The target is the Xcc1710-like domain-containing protein from Xanthomonadales.

Target sequence: MQLMWQPDESPRAITGVDGQRVRMGATWQTRSFWVDARRTQPWTPARLEDIDESALSELLDAGPEVILLGTGPRARLLAPALQAGILRRGCGIECMDNAAAARTYNVLLGEGRAVLAAFLIDAD

Starting binder sequence: SKERLRELMIRIIIIKVWERISLAEGPTDDFNLTWEEVMEEVKSRPRIREAAEKAIKEYLAAQ

The predicted pose of the binder on its target:
């Protein structure tokens, strides 16, 4: 059974970042989404300021060891209180621009780590 | 465990430093790098290695 994707050939591997778009496999994503080894899901926040406890709880419920938060074309920081909440649940979090998050995700996914990447994409 | 998370965070820190220094000068389409490839460049370039060591020390001191 081919349930496990090879890290270098995974259809959920990130293959490009272009302005406000992130390419996963052969498909450009133009709205915020998150991805781990098992699935890809739409994600409601378009901007860092839109992230609330509910949006983060959705990511945490997927059970990652670490969340890589792509903050768009430039690196920005998530509010410290929100970061502290994630850390209290035993999950790591790092913020970076979308290209950095994509490369970090691919490196860690190739190592078999339970990593989740969430990408903010502001379609407007 | 705490040890496992700490190890993972250190790897992320190293990759972030590598990204900031090595790839900041120009766009790249290379998304297929491995941990070994990143570490080889980190070890071979003192600017990246020293920045990574500093960032790791700051992370560990804040624990």
């Amino acid at each position: 059974m081919q349930l496990m994707w090879q890290p270098d050939e995974s259809p959920r591997a990130i293959t490009g970042v272009d302005g406000q778009r992130v390419r996963m496999g052969a498909t450009w994503q133009t709205r915020s989404f998150w991805v781990d080894a098992r699935r890809t899901q739409p994600w409601t926040p378009a901007r860092l300021e839109d992230i609330d406890e509910s949006a983060l709880s959705e990511l945490l419920d997927a059970g990652p060891e670490v969340i890589l938060l792509g903050t768009g074309p430039r690196a920005r920081l998530l509010a410290p209180a929100l970061q502290a909440g994630i850390l209290r649940r035993g999950c790591g979090i790092e913020c970076m621009d979308n290209a950095a998050a994509a490369r970090t995700y691919n490196v860690l996914l190739g190592e078999g780590r339970a990593v989740l990447a969430a990408f903010l994409i502001d379609a407007d | 465990s705490k040890e496992r998370l700490r190890e993972l965070m250190i790897r992320i820190i190293i990759i972030k430093v590598w990204e900031r220094i090595s790839l900041a000068e120009g766009p790249t389409d290379d998304f297929n790098l491995t941990w070994e490839e990143v570490m080889e460049e980190v070890k071979s370039r003192p600017r990246i290695r020293e920045a990574a060591e500093k960032a790791i020390k700051e992370y560990l001191a804040a624990q």

All structures and binding effects described here are computed predictions, and none has been measured.

Q: Would M to F at position 9 and F to T at position 31 compromise the hold of the starting binder, our first parent?

A: Yes, the predicted hold is weaker. In the binder's first helix, residue 9 moves from target E94 to G92 and I93. In the loop, T31 gains a hydrogen bond to the backbone of target I14 but loses the ring's packing against T15, A102 and R103. Threonine may be too small here, though either substitution could be responsible.

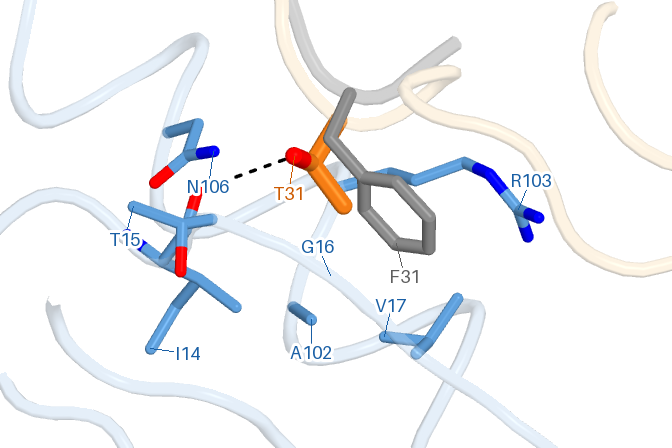
F to T at position 31 near target I14 to V17, A102, R103 and N106, with the old side chain gray, the new one orange and the target's residues blue. Here and below, any dashes link polar atoms that lie close in one sampled model; the text follows the consensus of the predictions, so the two can differ.

Q: Would T to V at position 34 strengthen the binder's grip?

A: No, the modelled grip is far weaker. This loop threonine only grazes target V107, and valine makes no lasting contact. Yet the whole binder shifts, and its E19, D30 and F31 each lose an interaction. The local contacts do not explain so large an effect; perhaps the hydroxyl helps shape the loop.

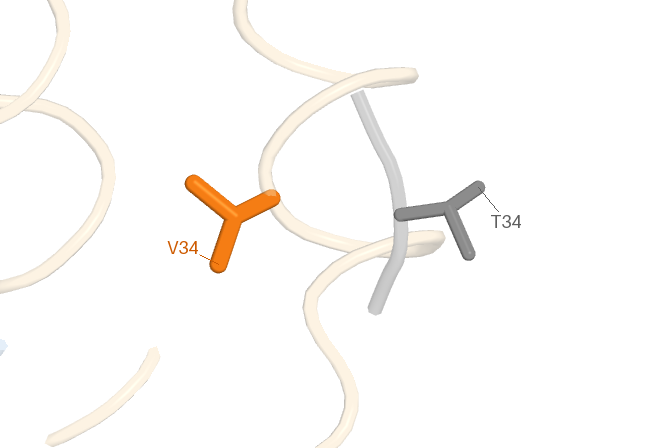
T to V at position 34, with the old binder laid onto the new pose and no target residue near enough to draw.

Q: Does the variant with I to E at position 12 bind less well than the parent?

A: Yes, far less well by prediction, and no reliable placement emerges. From the first helix, I12 nestles among target V66, L68, E94, T104 and L108. Glutamate would put a charge into this largely greasy patch, next to the like charge of E94, which probably explains the loss.

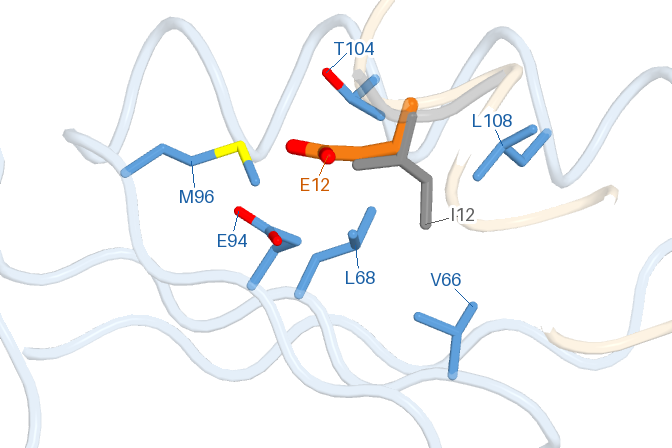
I to E at position 12, with target V66, L68, E94, M96, T104 and L108.

Q: Good or bad for binding: E to K at position 19 with L to I at position 33?

A: Very bad, as computed. E19, on the first helix, forms a salt bridge with target R103, whereas lysine sets a positive charge beside that arginine. Loop residue 33 merely brushes target V107 either way. Repulsion is the likelier cause, although this trial does not separate the two substitutions.

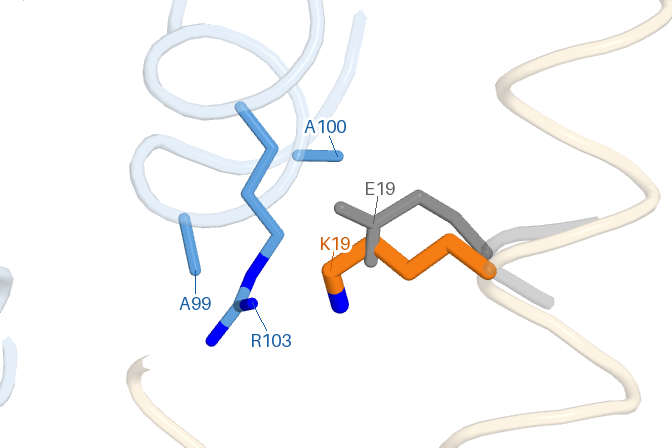
E to K at position 19, with target A99, A100 and R103.

Q: Is this binder improved by E to Q at position 19?

A: It appears so: predicted binding improves, and this variant becomes the parent. Glutamine gives up the salt bridge but still packs against target A100 and R103, and adds hydrogen bonds to T104 and the backbone of A100. A neutral side chain may settle against this target helix more easily than a charge, which is costly to pull out of water.

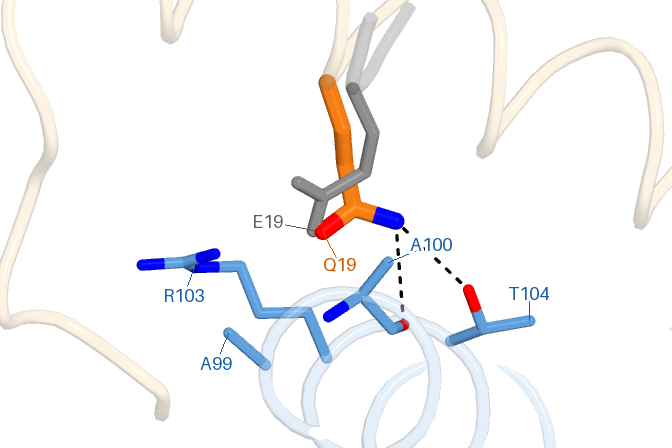
E to Q at position 19, with target A99, A100, R103 and T104.

Q: Would E to W at position 7 and K to P at position 16 loosen the binder's hold?

A: Yes, the predicted hold is far weaker, and the binder's placement becomes uncertain. In the parent, E7 makes a salt bridge with target R113, while K16 makes one with E94 and rests against M96. Neither replacement can form such a bridge, and proline probably disrupts the first helix too. Their separate costs are unknown.

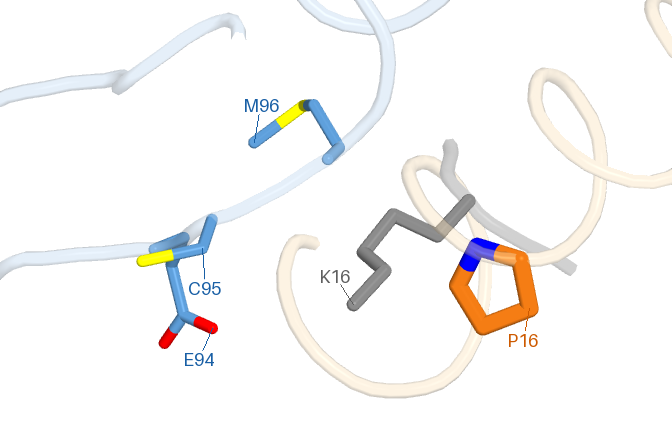
K to P at position 16, with target E94, C95 and M96.

Q: Would L to F at position 8 and F to L at position 31 tighten the grip?

A: No, predicted binding stays roughly where it was, so the parent stands. On the first helix, F8 touches the same target residues as leucine: E65, V66, L108 and R113. L31 keeps most of the ring's contacts, losing target V17. Both sites seem to accept another sizeable hydrophobic side chain, unless opposite effects cancel.

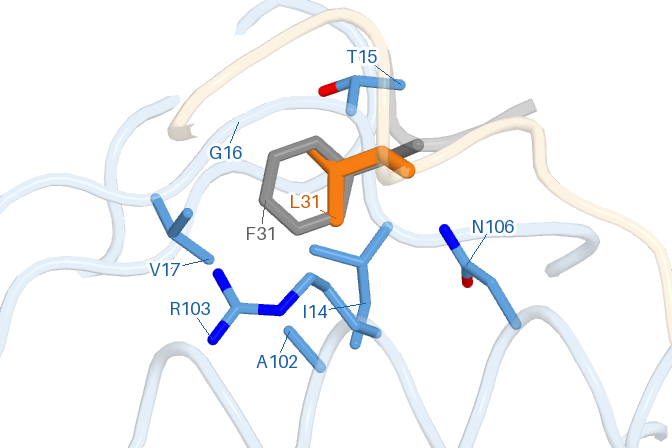
F to L at position 31, with target I14 to V17, A102, R103 and N106.

Q: Does the variant with K to R at position 16 bind less well than the parent?

A: No, it is expected to bind about as well, and lysine stays. Arginine preserves the salt bridge with target E94 while losing the packing against M96. This suggests that the positive charge matters more than the shape carrying it.

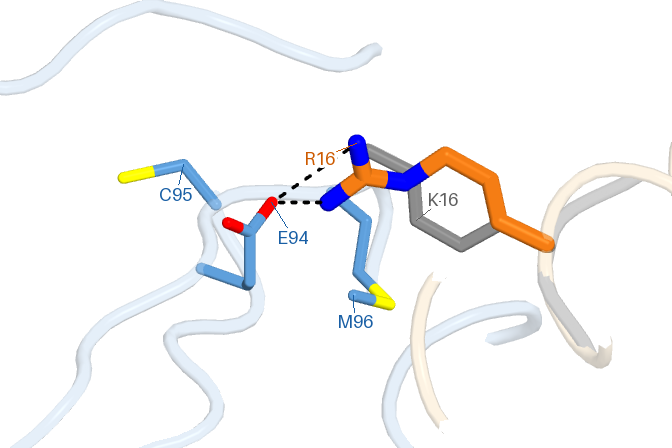
K to R at position 16, with target E94, C95 and M96.

Q: Good or bad for binding: Q to L at position 19?

A: Neither, by prediction, and glutamine remains. Leucine packs against target A100 and R103 but cannot make glutamine's hydrogen bonds. Those bonds therefore seem dispensable, or hydrophobic packing makes up for them. What the two residues share is similar bulk and no charge.

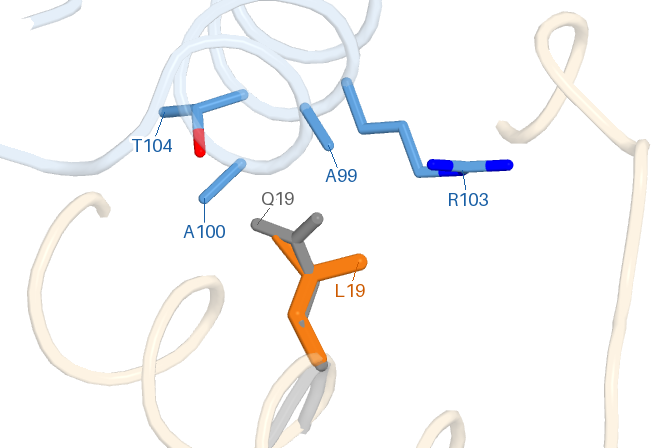
Q to L at position 19, with target A99, A100, R103 and T104.

Q: Is this binder improved by Q to D at position 19 with T to Q at position 34?

A: It appears not; computed binding worsens. Aspartate restores a salt bridge with target R103, but loses the packing against it and both hydrogen bonds. Residue 34 still only skims target V107. The result fits a preference for neutrality at 19, though position 34 has already proved sensitive and may contribute.

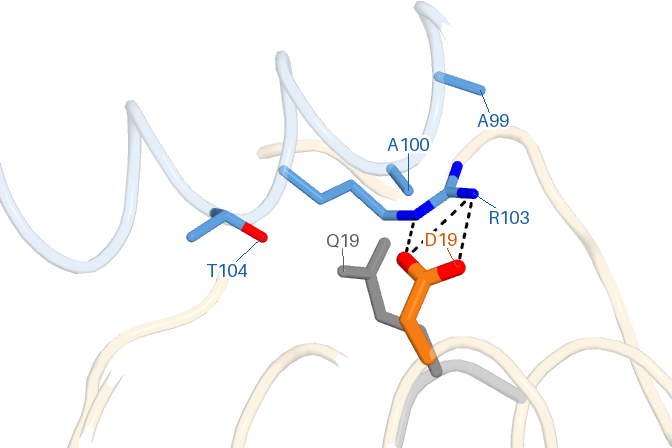
Q to D at position 19, with target A99, A100, R103 and T104.

Q: Would R to Y at position 11 and F to Y at position 31 compromise the hold?

A: Unlikely; the hold is predicted to tighten, and both pass into the new parent. R11, on the first helix, forms a salt bridge with target E111 but also lies near the positive R113. Tyrosine exchanges that mixed arrangement for packing against L108. Y31 keeps phenylalanine's contacts and also reaches target A99, while binder L33 now leans on R103. Relieved repulsion and broader packing may both help, so neither substitution gets sole credit.

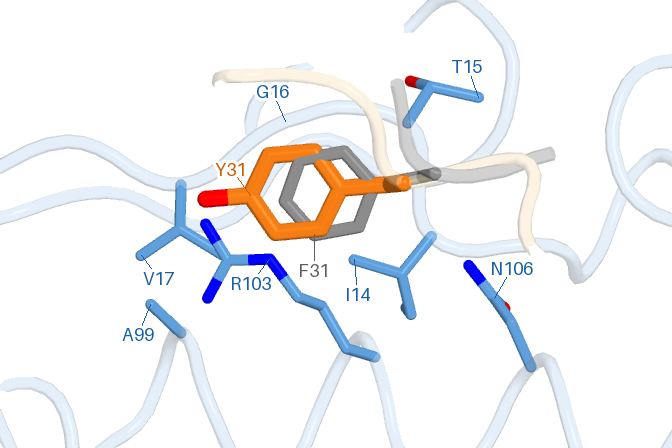
F to Y at position 31, with target I14 to V17, A99, R103 and N106.

Q: Would L to I at position 5 and E to D at position 7 strengthen the grip?

A: No, modelled binding hardly moves, and neither is kept. Early in the first helix, residue 5 trades contact with target G92 for E65. The shorter D7 loses the salt bridge with target R113. That bridge seems to contribute little, although small packing gains elsewhere could mask its loss.

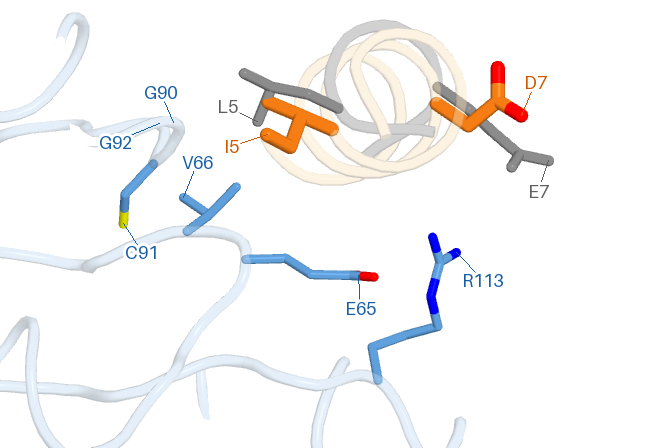
L to I at position 5 and E to D at position 7, with target E65, V66, G90 to G92 and R113.

Q: Does the variant with I to N at position 15 and Q to V at position 19 bind less well than the parent?

A: Yes, it is predicted to bind far less well. I15, in the first helix, lies against target T104, V107 and L108; polar asparagine loses L108. Valine keeps the packing at 19 without the hydrogen bonds. Since leucine does that harmlessly, suspicion falls on a polar group facing a greasy surface at 15. Still, valine is shorter than leucine and less suited to a helix, so it may share the blame.

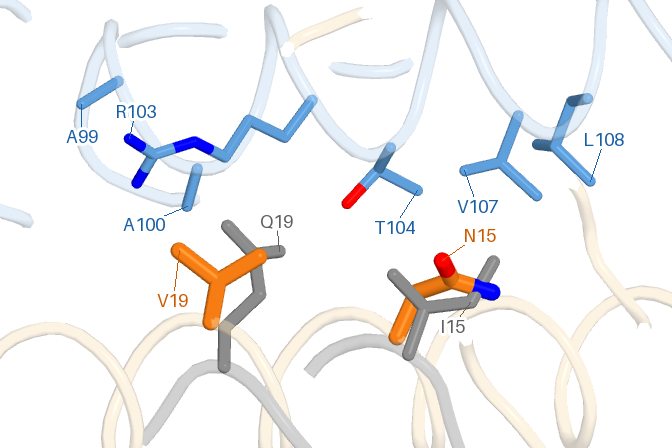
I to N at position 15 and Q to V at position 19, with target A99, A100, R103, T104, V107 and L108.

Q: Good or bad for binding: G to K at position 26 with L to I at position 33?

A: Good, as computed, and both enter the parent. Loop residue 26 has no persistent target contact before or after. I33 adds packing against target V107 to leucine's contact with R103, and the backbone of binder D30 regains a hydrogen bond to R103. The loop may sit more snugly, through either substitution. Isoleucine's presence here also strengthens the case against K19 in their earlier pairing.

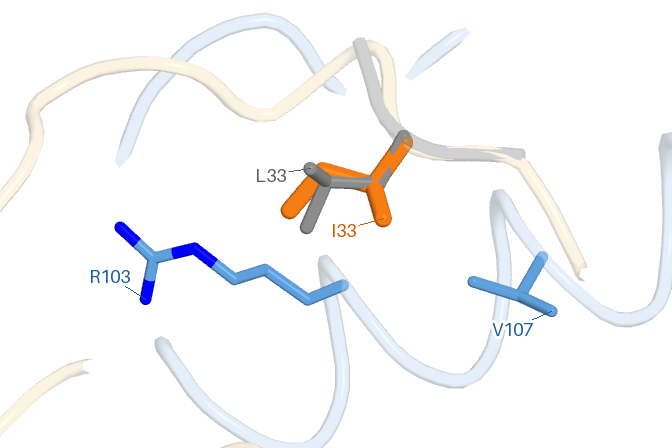
L to I at position 33, with target R103 and V107.

Q: Is this binder improved by L to I at position 8?

A: It appears not; predicted binding is about the same, and leucine stays. Isoleucine holds on to target E65 and V66 but loses L108 and R113. Apparently a hydrophobic side chain can serve here without reaching all four.

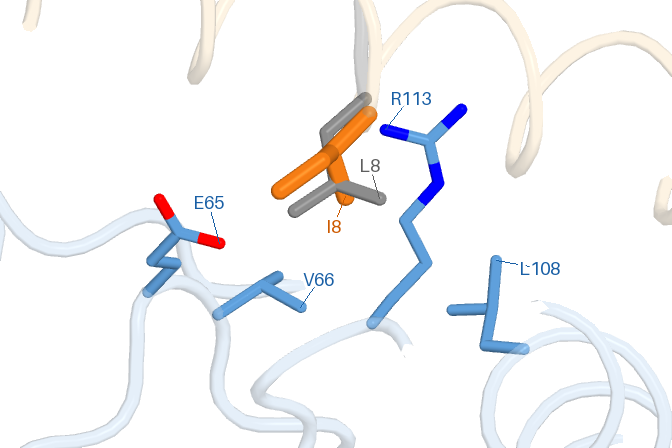
L to I at position 8, with target E65, V66, L108 and R113.

Q: Would L to Y at position 8 compromise the hold?

A: Yes, the modelled hold weakens. Tyrosine gains a hydrogen bond to target E65 and loses contact with L108. That loss alone is a poor explanation, since isoleucine also gives up L108. With phenylalanine tolerated in an earlier pair, the added hydroxyl may be what fits badly.

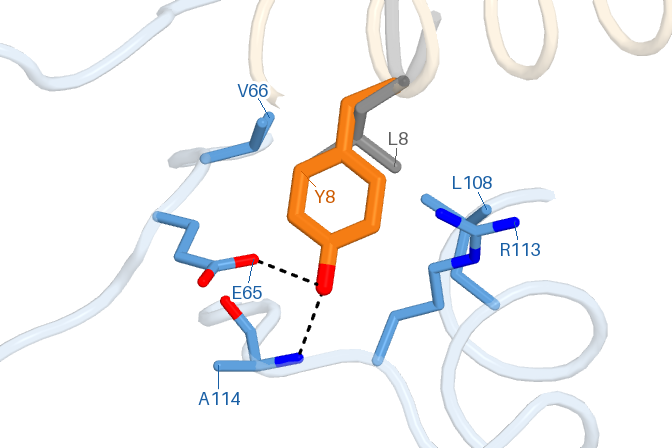
L to Y at position 8, with target E65, V66, L108, R113 and A114.

Q: Would L to Y at position 5 strengthen the grip?

A: No, predicted binding is roughly unchanged, and the parent stands. Both side chains rest on target G92, so the ring finds no new partner, while binder I12 loses contact with target L68 and T104. Position 5 seems to be a permissive edge of the interface.

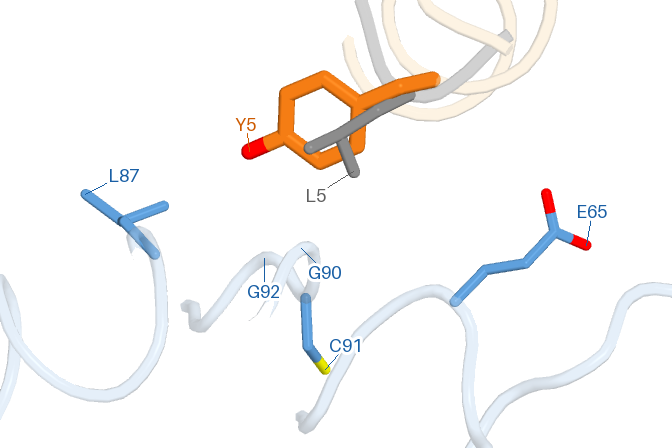
L to Y at position 5, with target E65, L87 and G90 to G92.

The best design carries Y11, Q19, K26, Y31 and I33. It is predicted to bind far better than the starting binder, with a confidently modelled interface.

Final binder sequence: SKERLRELMIYIIIIKVWQRISLAEKPTDDYNITWEEVMEEVKSRPRIREAAEKAIKEYLAAQ

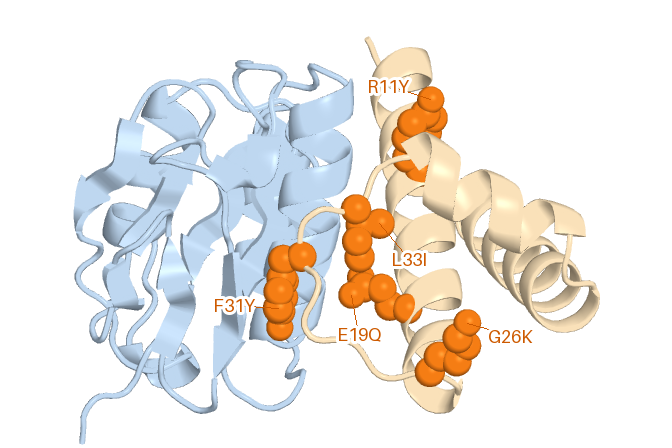
The whole final complex, with the target pale blue, the binder pale orange and side chains that differ from the start as orange spheres.

What does this target want? The predictions favor a helix that lays hydrophobic side chains at positions 8, 12 and 15 across target V66, L68, T104, V107 and L108, with Y11 joining them at L108. They favor a positive charge at 16 facing target E94, and a neutral glutamine or leucine at 19 against A100 and R103. In the loop, they favor a large residue such as Y31 against target T15 to V17 and A102, I33 against R103 and V107, and backbone hydrogen bonds to R103 and N106. The gains at 11 and 31, and at 26 and 33, come only as pairs.

The predictions disfavor glutamate at 12, tyrosine at 8 and valine in place of T34. Less certainly, because each is tested alongside another substitution, they disfavor asparagine at 15, proline at 16, lysine or aspartate at 19 and threonine at 31. Overall, they reward close packing more consistently than an extra salt bridge or hydrogen bond.